The starting design is an antibody Fv modelled against the biotin carboxyl carrier protein of acetyl-CoA carboxylase from Bacillota, or possibly one domain of it.

Target sequence: MIQEIIMPKLGMMEADINLSEWFVKEGDKVEAGQELCEIESEKITNKIEAKEAGTILKILVEEDNEVPIGTVLAIMGKAGSDISKYL

Starting design: VH: QVQLVQSGAEVKKPGSSVKVSCKASGYNFEVFFISWVRQAPGQGLEYLGIIATREGGTNYNEKFKGRVTITADKSTSTAYMELSSLRSEDTAVYYCARSRPGSYRTPNNFDVWGQGTMVTVSS VL: DVVMTQSPLSLPVTLGQPASISCRSSQSLVKSKGNNLLYWFQQRPGQSPRRLIYKASNLDSGVPDRFSGSGSGTDFTLKISRVEAEDVGVYYCMQSGSSTSTFGQGTKLEIK

A model of the two together, with the target as the first chain:
């Protein structure tokens, strides 16, 4: 099953949030709770963690890009999963 | 086969409105953004605006003075552009184009384009 | 709005010879980490635009390697190392570093 890593709300009333750094790359296996990337607004820096173990299948949003809340940043799941809908 | 298929050509009178559709297929509609660009006959390309299809947020080129409205229907994977108070200068081919998320403030990178929709405004 | 200026606007080229198209922006397009938010598109006669180059120098998949992009900041260049008949069309640069993306005027490439 494909898991979407989504830009969360960060603090109050932020329109767009910056993805400042990826700590993983496509093909990496990750564990539940592993930090995947750093996100930031003018006031707050936080990190997005994997909810469960899996493989990073595709990174959609590159470092140093501000995107709206709800944007799909990356997808993960079982290695070899069909990701054609995200390409 | 990522595709953007647009509605057919339209002939409109000055002062009326036009609504062009852009049906997406071959990819997850909510993951990518849809922008609109036009090209007057014999002229270059002009950006109109963008919609983030999952959340519905929009950004418009100020030149159009609130005449443009861009919407998306997730259930049909279709974006729409409506241009009101048409003038003869609005005669153009109107394109939709897809962008991957990734550009600061405007993720316009237009990796896939629709076939275009000719809109002719004449009295 | 960021103004994009292309030169030349008309480019007749002998088949098999190189071609070069210049694009200048009214403000710097460099972002953090050195990326330039500058894109090149080709529009063949009667067709929709097609992206050739993203972020100034990265060739899109399926684009022949005779195409290349270079430049940084405000000055950018698209080069075709050896022009072929299929390269006829209009070439546009575009910036996406501001809230309103803007295009150059276009360069019409023709075989003379």
């Amino acid at each position: 099953m494909i898991q979407e890593i989504i830009m969360p709300k960060l603090g109050m009333m932020e329109a767009d949030i910056n993805l400042s750094e990826w700590f993983v790359k496509e093909g990496d296996k990750v564990e539940a709770g592993q930090e995947l990337c750093e996100i930031e607004s003018e006031k707050i820096t936080n990190k997005i963690e994997a909810k469960e173990a899996g493989t990073i299948l595709k990174i959609l949003v590159e470092e140093d890009n501000e995107v709206p809340i709800g944007t799909v940043l990356a997808i993960m799941g079982k290695a070899g999963s069909d990701i054609s809908k995200y390409l | 086969q990522v595709q953007l298929v647009q509605s057919g050509a339209e002939v409109k009178k000055p002062g009326s409105s036009v609504k062009v559709s852009c049906k997406a297929s071959g990819y997850n509609f909510e993951v990518f953004f849809i922008s609109w660009v036009r090209q007057a006959p014999g002229q270059g390309l002009e950006y109109l605006g963008i919609i983030a299809t999952r959340e519905g947020g929009t950004n418009y080129n100020e030149k159009f003075k609130g005449r443009v409205t861009i919407t998306a229907d997730k259930s049909t994977s279709t974006a729409y552009m409506e241009l009101s108070s048409l003038r003869s200068e609005d005669t153009a081919v109107y394109y939709c184009a897809r962008s991957r998320p990734g550009s600061y403030r405007t993720p316009n990178n237009f990796d896939v384009w629709g076939q275009g929709t000719m809109v002719t405004v004449s009295s | 709005d960021v103004v994009m200026t292309q030169s030349p606007l008309s480019l007749p080229v002998t088949l098999g010879q190189p071609a070069s198209i210049s694009c200048r922006s009214s403000q710097s397009l460099v972002k953090s980490k050195g990326n330039n938010l500058l894109y090149w598109f080709q529009q063949r006669p009667g067709q929709s635009p097609r992206r050739l180059i993203y972020k100034a120098s990265n060739l899109d998949s399926g684009v022949p390697d005779r195409f290349s992009g270079s430049g940084s900041g405000t000055d950018f260049t698209l080069k075709i190392s050896r022009v072929e008949a299929e390269d006829v069309g209009v070439y546009y640069c575009m910036q996406s570093g501001s809230s309103t993306s803007t295009f150059g005027q276009g360069t019409k490439l023709e075989i003379k």

Every structure and outcome here is computed by predicting the complex and assessing its interface; nothing is measured. HC and LC mark the antibody's heavy and light chains, each numbered sequentially rather than by an antibody scheme.

The heavy chain covers a largely nonpolar patch. HC V31 rests against target V72 and Y86, HC F32 against target Y86, HC F33 against target P68, and HC P101 against target V61 and T71. Salt bridges join HC R54 to target E4, LC K33 to target E63, and LC K55 to target E62. Each variant is built on and compared with the template, meaning the best design so far.

## Variant 1: HC F32I and LC S32K

HC F32, in CDR-H1, contacts target Y86, while LC S32, in CDR-L1, hydrogen-bonds to target D64. Substituting both is predicted to be strongly deleterious, and the template stays. The antibody can no longer be placed reliably on the target. Losing the aromatic ring may be responsible, but this pair cannot separate the two effects.

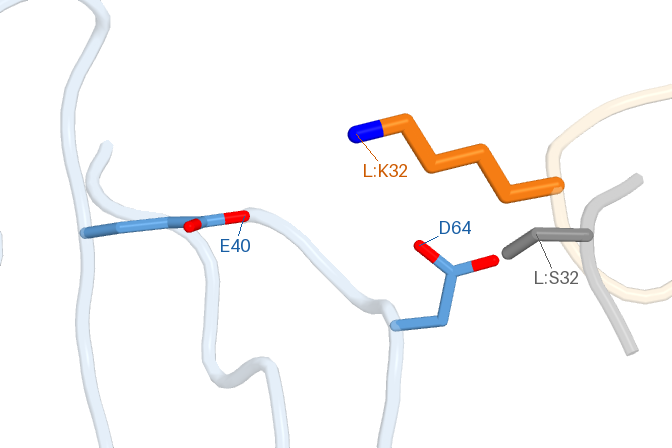
LC S32K near target E40 and D64, with the old side chain gray, the new one orange and target residues blue. Only one of the repeated predictions is pictured each time, with dashes for its possible hydrogen bonds; only those that persist from model to model count as bonds in the text.

## Variant 2: HC F32L

Here the HC F32 ring beside target Y86 gives way to leucine, with no other change. The variant is expected to be a much weaker binder, and its position on the target is uncertain. Hydrophobicity alone apparently cannot replace the size and flat face of phenylalanine.

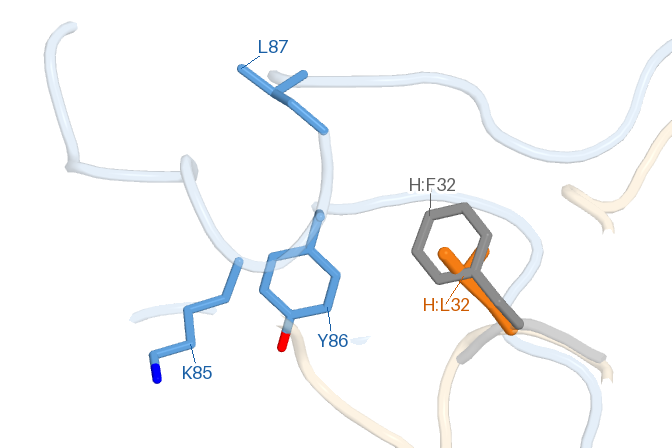
HC F32L with target K85, Y86 and L87.

## Variant 3: HC F33G and HC E55L

HC F33 lies against target P68, and HC E55, in CDR-H2, against target G70. This variant is predicted to bind far more weakly. No dependable binding geometry emerges. Aromatic rings stack well on proline, so removing one is a plausible cost, although the leucine may also contribute.

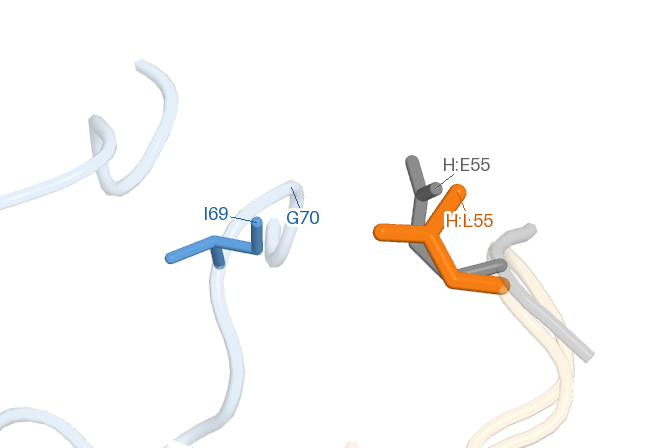
HC E55L with target I69 and G70.

## Variant 4: HC G102Y

HC G102, in CDR-H3, only grazes target V61, N65 and V67. Tyrosine here is predicted to be deleterious and is not kept. Despite its size, it makes only marginal contact with target V61, E62 and N65. It may sacrifice glycine's backbone freedom for little added packing.

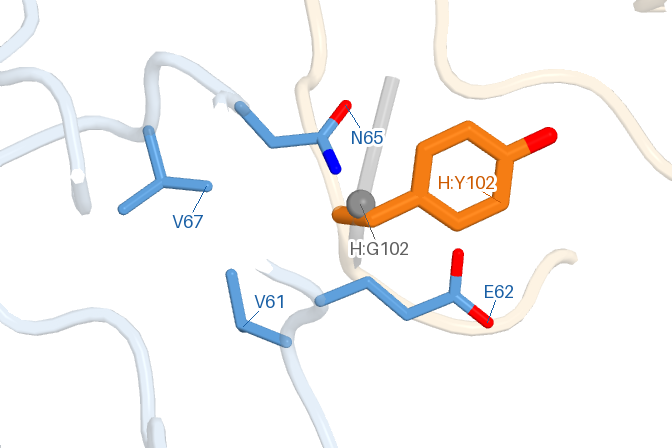
HC G102Y with target V61, E62, N65 and V67.

## Variant 5: HC N28P

HC N28, in CDR-H1, leans on target K85, and their backbones share a hydrogen bond. With proline, the antibody is expected to be a far weaker binder. The modelled complex is too uncertain to read contacts from. Proline lacks an amide hydrogen and restricts the backbone, so it probably disrupts that bond or the loop's shape.

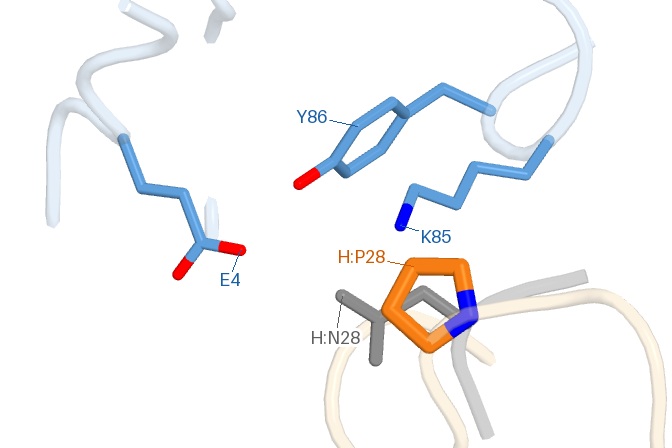
HC N28P with target E4, K85 and Y86.

## Variant 6: HC N28E and LC S32K

Charged residues replace HC N28, the backbone partner of target K85, and LC S32, which hydrogen-bonds to target D64. The combination is predicted to be neutral, leaving the template unchanged. HC E28 keeps the backbone bond and touches target K85 and Y86, but approaches the negative charge of target E4. LC K32 forms a salt bridge with target D64. Repulsion and attraction may cancel, or both may be small. The tolerated lysine points toward HC F32I as the problem in variant 1.

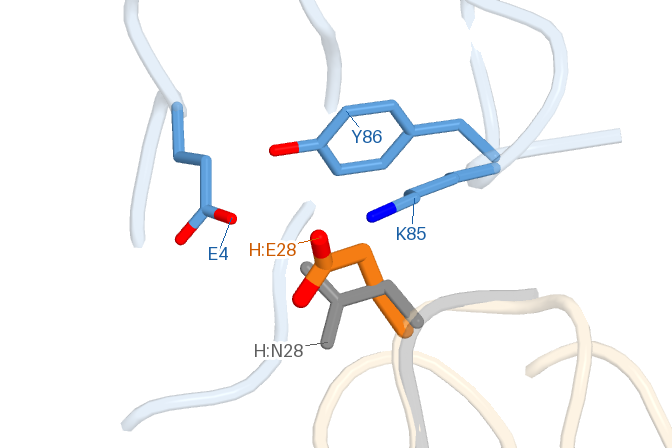
HC N28E with target E4, K85 and Y86.

## Variant 7: HC F32Y

This substitution adds a hydroxyl to the HC F32 ring that meets target Y86. The result is predicted to bind much more weakly, and no trustworthy arrangement of the complex is found. Aromaticity alone thus seems insufficient too. The site may lack room or a hydrogen-bonding partner for the hydroxyl.

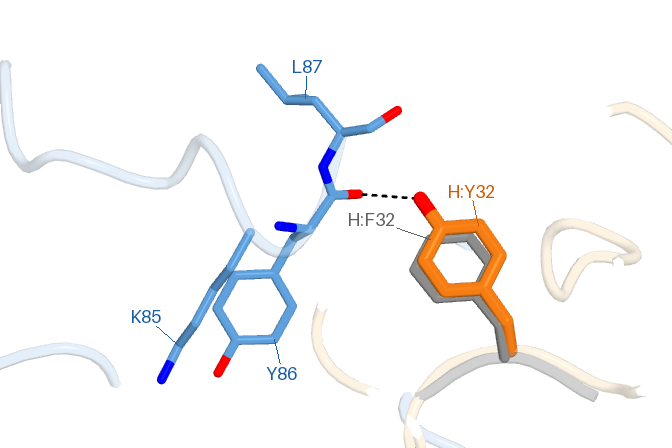
HC F32Y with target K85, Y86 and L87.

## Variant 8: HC F32V and HC G102K

HC F32 sits against target Y86, and HC G102 skims target V61, N65 and V67. Together these substitutions are predicted to be highly deleterious. The antibody's placement becomes unreliable. Other substitutions at each position fare poorly alone, so either could be at fault.

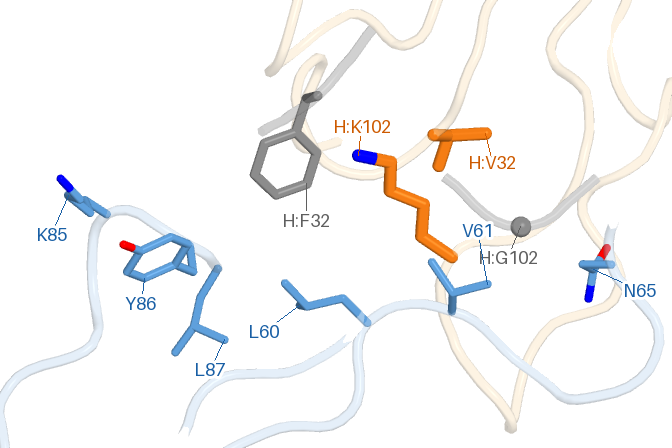
HC G102K and HC F32V with target L60, V61, N65, K85, Y86 and L87.

## Variant 9: HC P101H and LC K55H

HC P101, in CDR-H3, nestles against target V61 and T71, while LC K55, in CDR-L2, pairs with target E62. The double histidine variant is expected to be a much weaker binder. Its contacts cannot be assigned with confidence. Histidine offers neither proline's rigidity nor lysine's dependable positive charge, and either loss could matter.

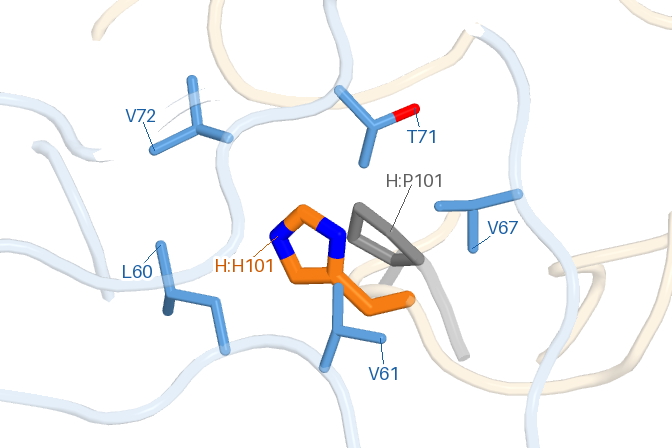
HC P101H with target L60, V61, V67, T71 and V72.

## Variant 10: HC N28Q

Glutamine lengthens HC N28, the neighbour of target K85, by one methylene. The change is predicted to be neutral and is not carried forward. Both the packing and the backbone bond with target K85 persist, and elsewhere HC Y104 gains contact with target D16. Taken with glutamate and proline, this suggests that the backbone matters more than the side chain at HC position 28.

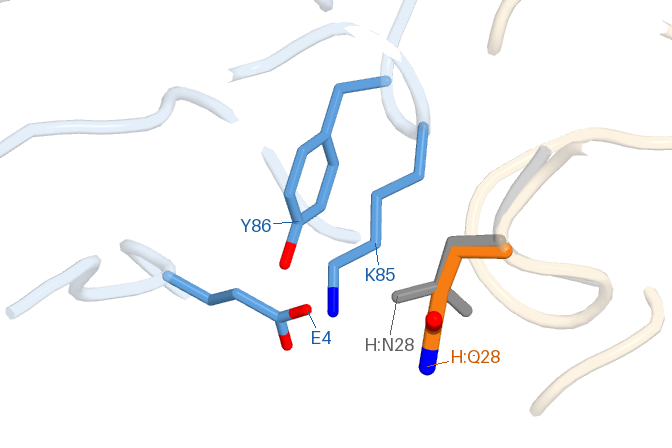
HC N28Q with target E4, K85 and Y86.

## Variant 11: HC R98F and HC P101L

In CDR-H3, HC R98 just reaches target L87, and HC P101 contacts target V61 and T71. With both replaced, the antibody is predicted to bind far more weakly. It has no well-defined position on the target. Removing a charge at the loop's base or a proline within it may reshape CDR-H3.

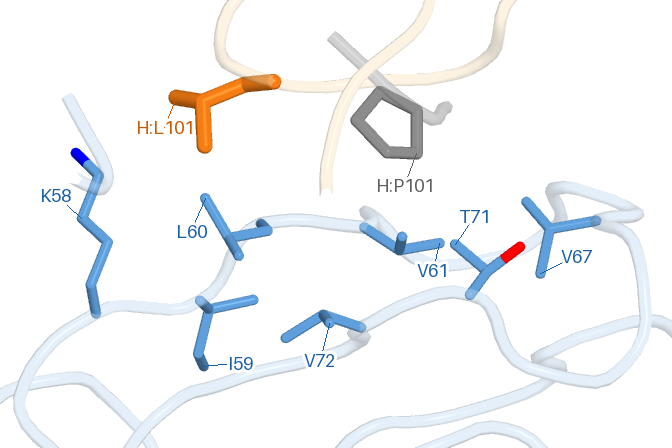
HC P101L, laid onto the earlier design's pose, with target K58, I59, L60, V61, V67, T71 and V72.

## Variant 12: HC A52Q

HC A52, in CDR-H2, makes no consistent contact with the target. The glutamine variant is predicted to bind more tightly and becomes the template. HC Q52 lies against target P68 and hydrogen-bonds to target T71 and the backbone of target I69. HC N28 also gains a hydrogen bond to target E4. The longer side chain probably spans a gap that alanine leaves open, bringing its amide to polar groups beside the nonpolar patch.

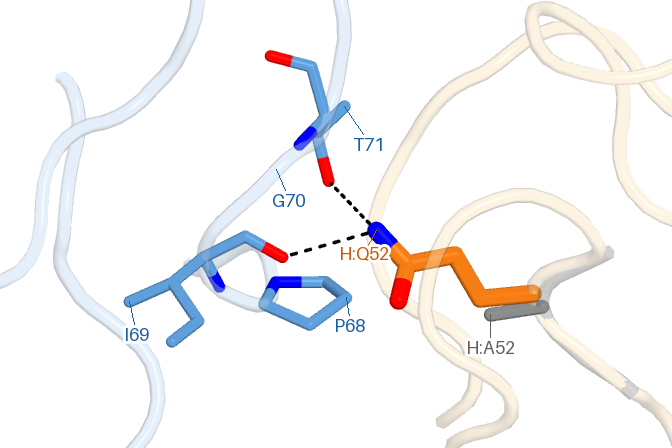
HC A52Q with target P68, I69, G70 and T71.

## Variant 13: HC N109P and LC T100P

Neither HC N109, in CDR-H3, nor LC T100, in CDR-L3, steadily touches the target. The pair is predicted to be beneficial, and both prolines join HC Q52 in the template. Neither new residue makes lasting target contact, so direct contacts do not explain the gain. One or both may stiffen a loop in a useful shape.

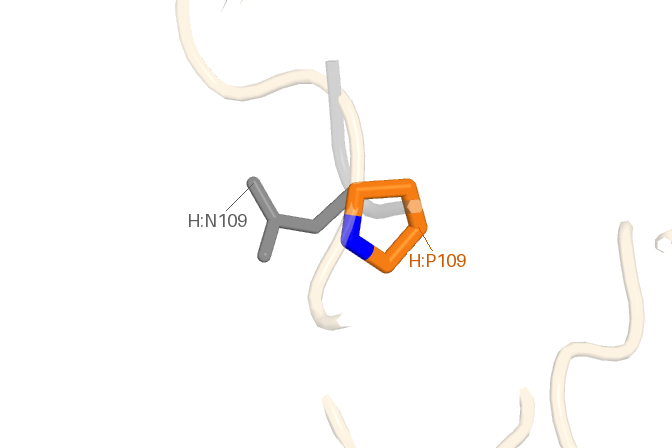
HC N109P, with no target residue close enough to be drawn.

## Variant 14: HC F32L and HC P101I

In the current template, HC F32 contacts target Y86 and L87, and HC P101 contacts target V61. This variant is expected to be a far weaker binder and is set aside. HC L32 loses steady contact, although HC I101 reaches target V61, N65 and V67. Elsewhere, HC R98 and HC S103 lose hydrogen bonds to the backbones of target L87 and E66, respectively, and HC Y104 leaves target P68. The leucine is a likely contributor, given variant 2, while the wider losses suggest that CDR-H3 also shifts.

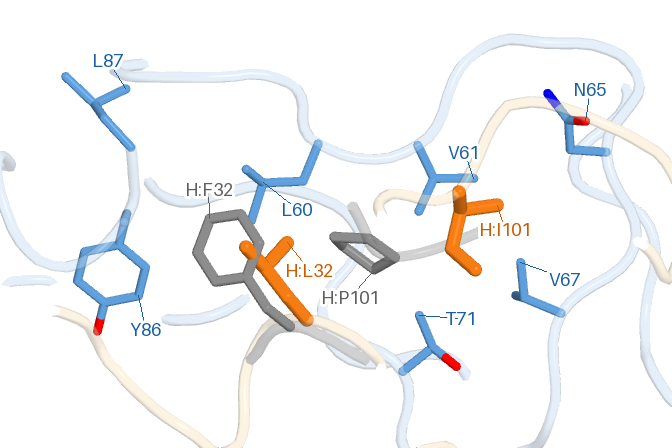
HC P101I and HC F32L with target L60, V61, N65, V67, T71, Y86 and L87.

## Variant 15: LC N35E and LC S98A

LC N35, in CDR-L1, brushes target E62, whereas LC S98, in CDR-L3, has no regular target partner. These substitutions are predicted to be neutral together, and neither is kept. LC E35 places a negative charge near target E62, and LC A98 stays out of steady contact. A new hydrogen bond from LC K31 to the backbone of target D64 may offset the repulsion.

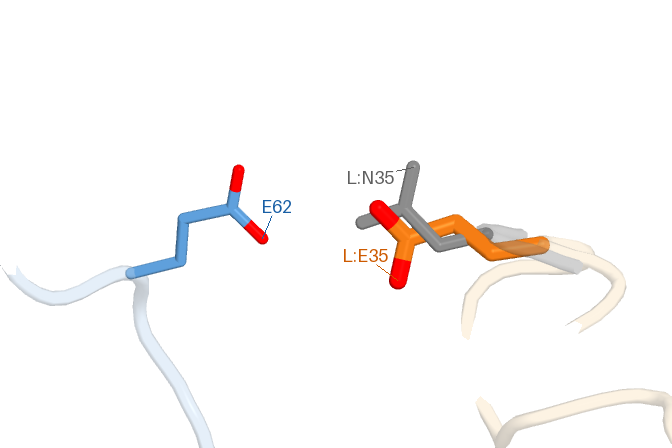
LC N35E with target E62.

## Variant 16: HC Y104L

HC Y104, in CDR-H3, rests on target P68. With leucine there, the antibody is expected to be a stronger binder, and the substitution enters the template. HC L104 retains the contact with target P68. LC K31 now lies against target D64 and hydrogen-bonds to its backbone and to target N65, while HC S103 loses its bond to the backbone of target E66. The smaller side chain may preserve nonpolar packing while letting CDR-L1 settle closer.

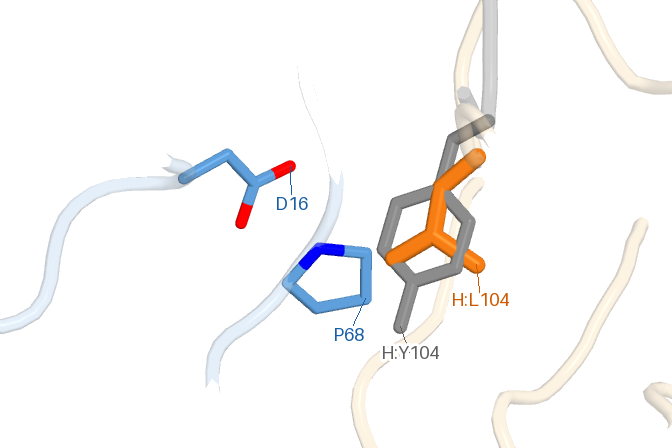
HC Y104L with target D16 and P68.

## What this target wants from a binder

Variant 16 is the best design overall, carrying HC A52Q, HC Y104L, HC N109P and LC T100P. It is predicted to bind far more tightly than the starting design, and its interface is modelled with confidence.

Final design: VH: QVQLVQSGAEVKKPGSSVKVSCKASGYNFEVFFISWVRQAPGQGLEYLGIIQTREGGTNYNEKFKGRVTITADKSTSTAYMELSSLRSEDTAVYYCARSRPGSLRTPNPFDVWGQGTMVTVSS VL: DVVMTQSPLSLPVTLGQPASISCRSSQSLVKSKGNNLLYWFQQRPGQSPRRLIYKASNLDSGVPDRFSGSGSGTDFTLKISRVEAEDVGVYYCMQSGSSPSTFGQGTKLEIK

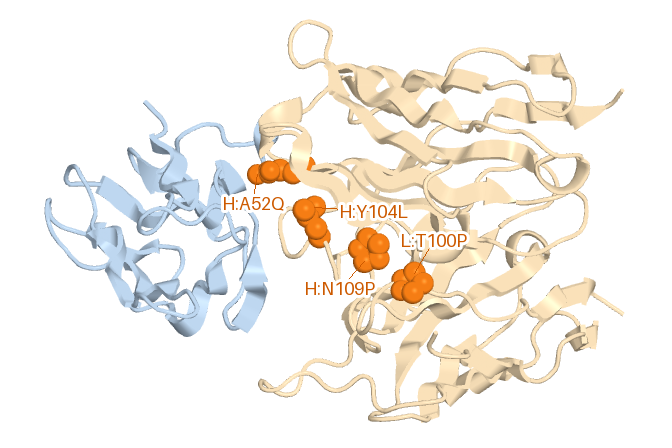
The whole final complex, with the target pale blue, the binder pale orange and side chains that differ from the start as orange spheres.

The predictions favor a closely fitted nonpolar centre. The clearest preference is for HC F32 against target Y86 and L87, where even leucine or tyrosine is very costly. HC V31 covers target V72 and Y86, and HC P101 meets target L60 and V61. HC F33, HC Q52 and HC L104 surround target P68, with the glutamine adding hydrogen bonds and leucine preferred to tyrosine. Keeping HC F33, HC R98 and HC P101 looks prudent, though each is replaced only alongside another substitution.

Around this centre, the models favor positive charges and hydrogen-bond donors facing acidic residues: HC R54 at target E4, LC K55 at target E62, LC K33 at target E63, and LC K31 and LC S32 at target D64. Away from direct contact, they favor HC P109 and LC P100 as a pair. They argue against proline at HC position 28, where the backbone bonds to target K85, against tyrosine in place of HC G102, and against giving up the phenylalanine at HC position 32.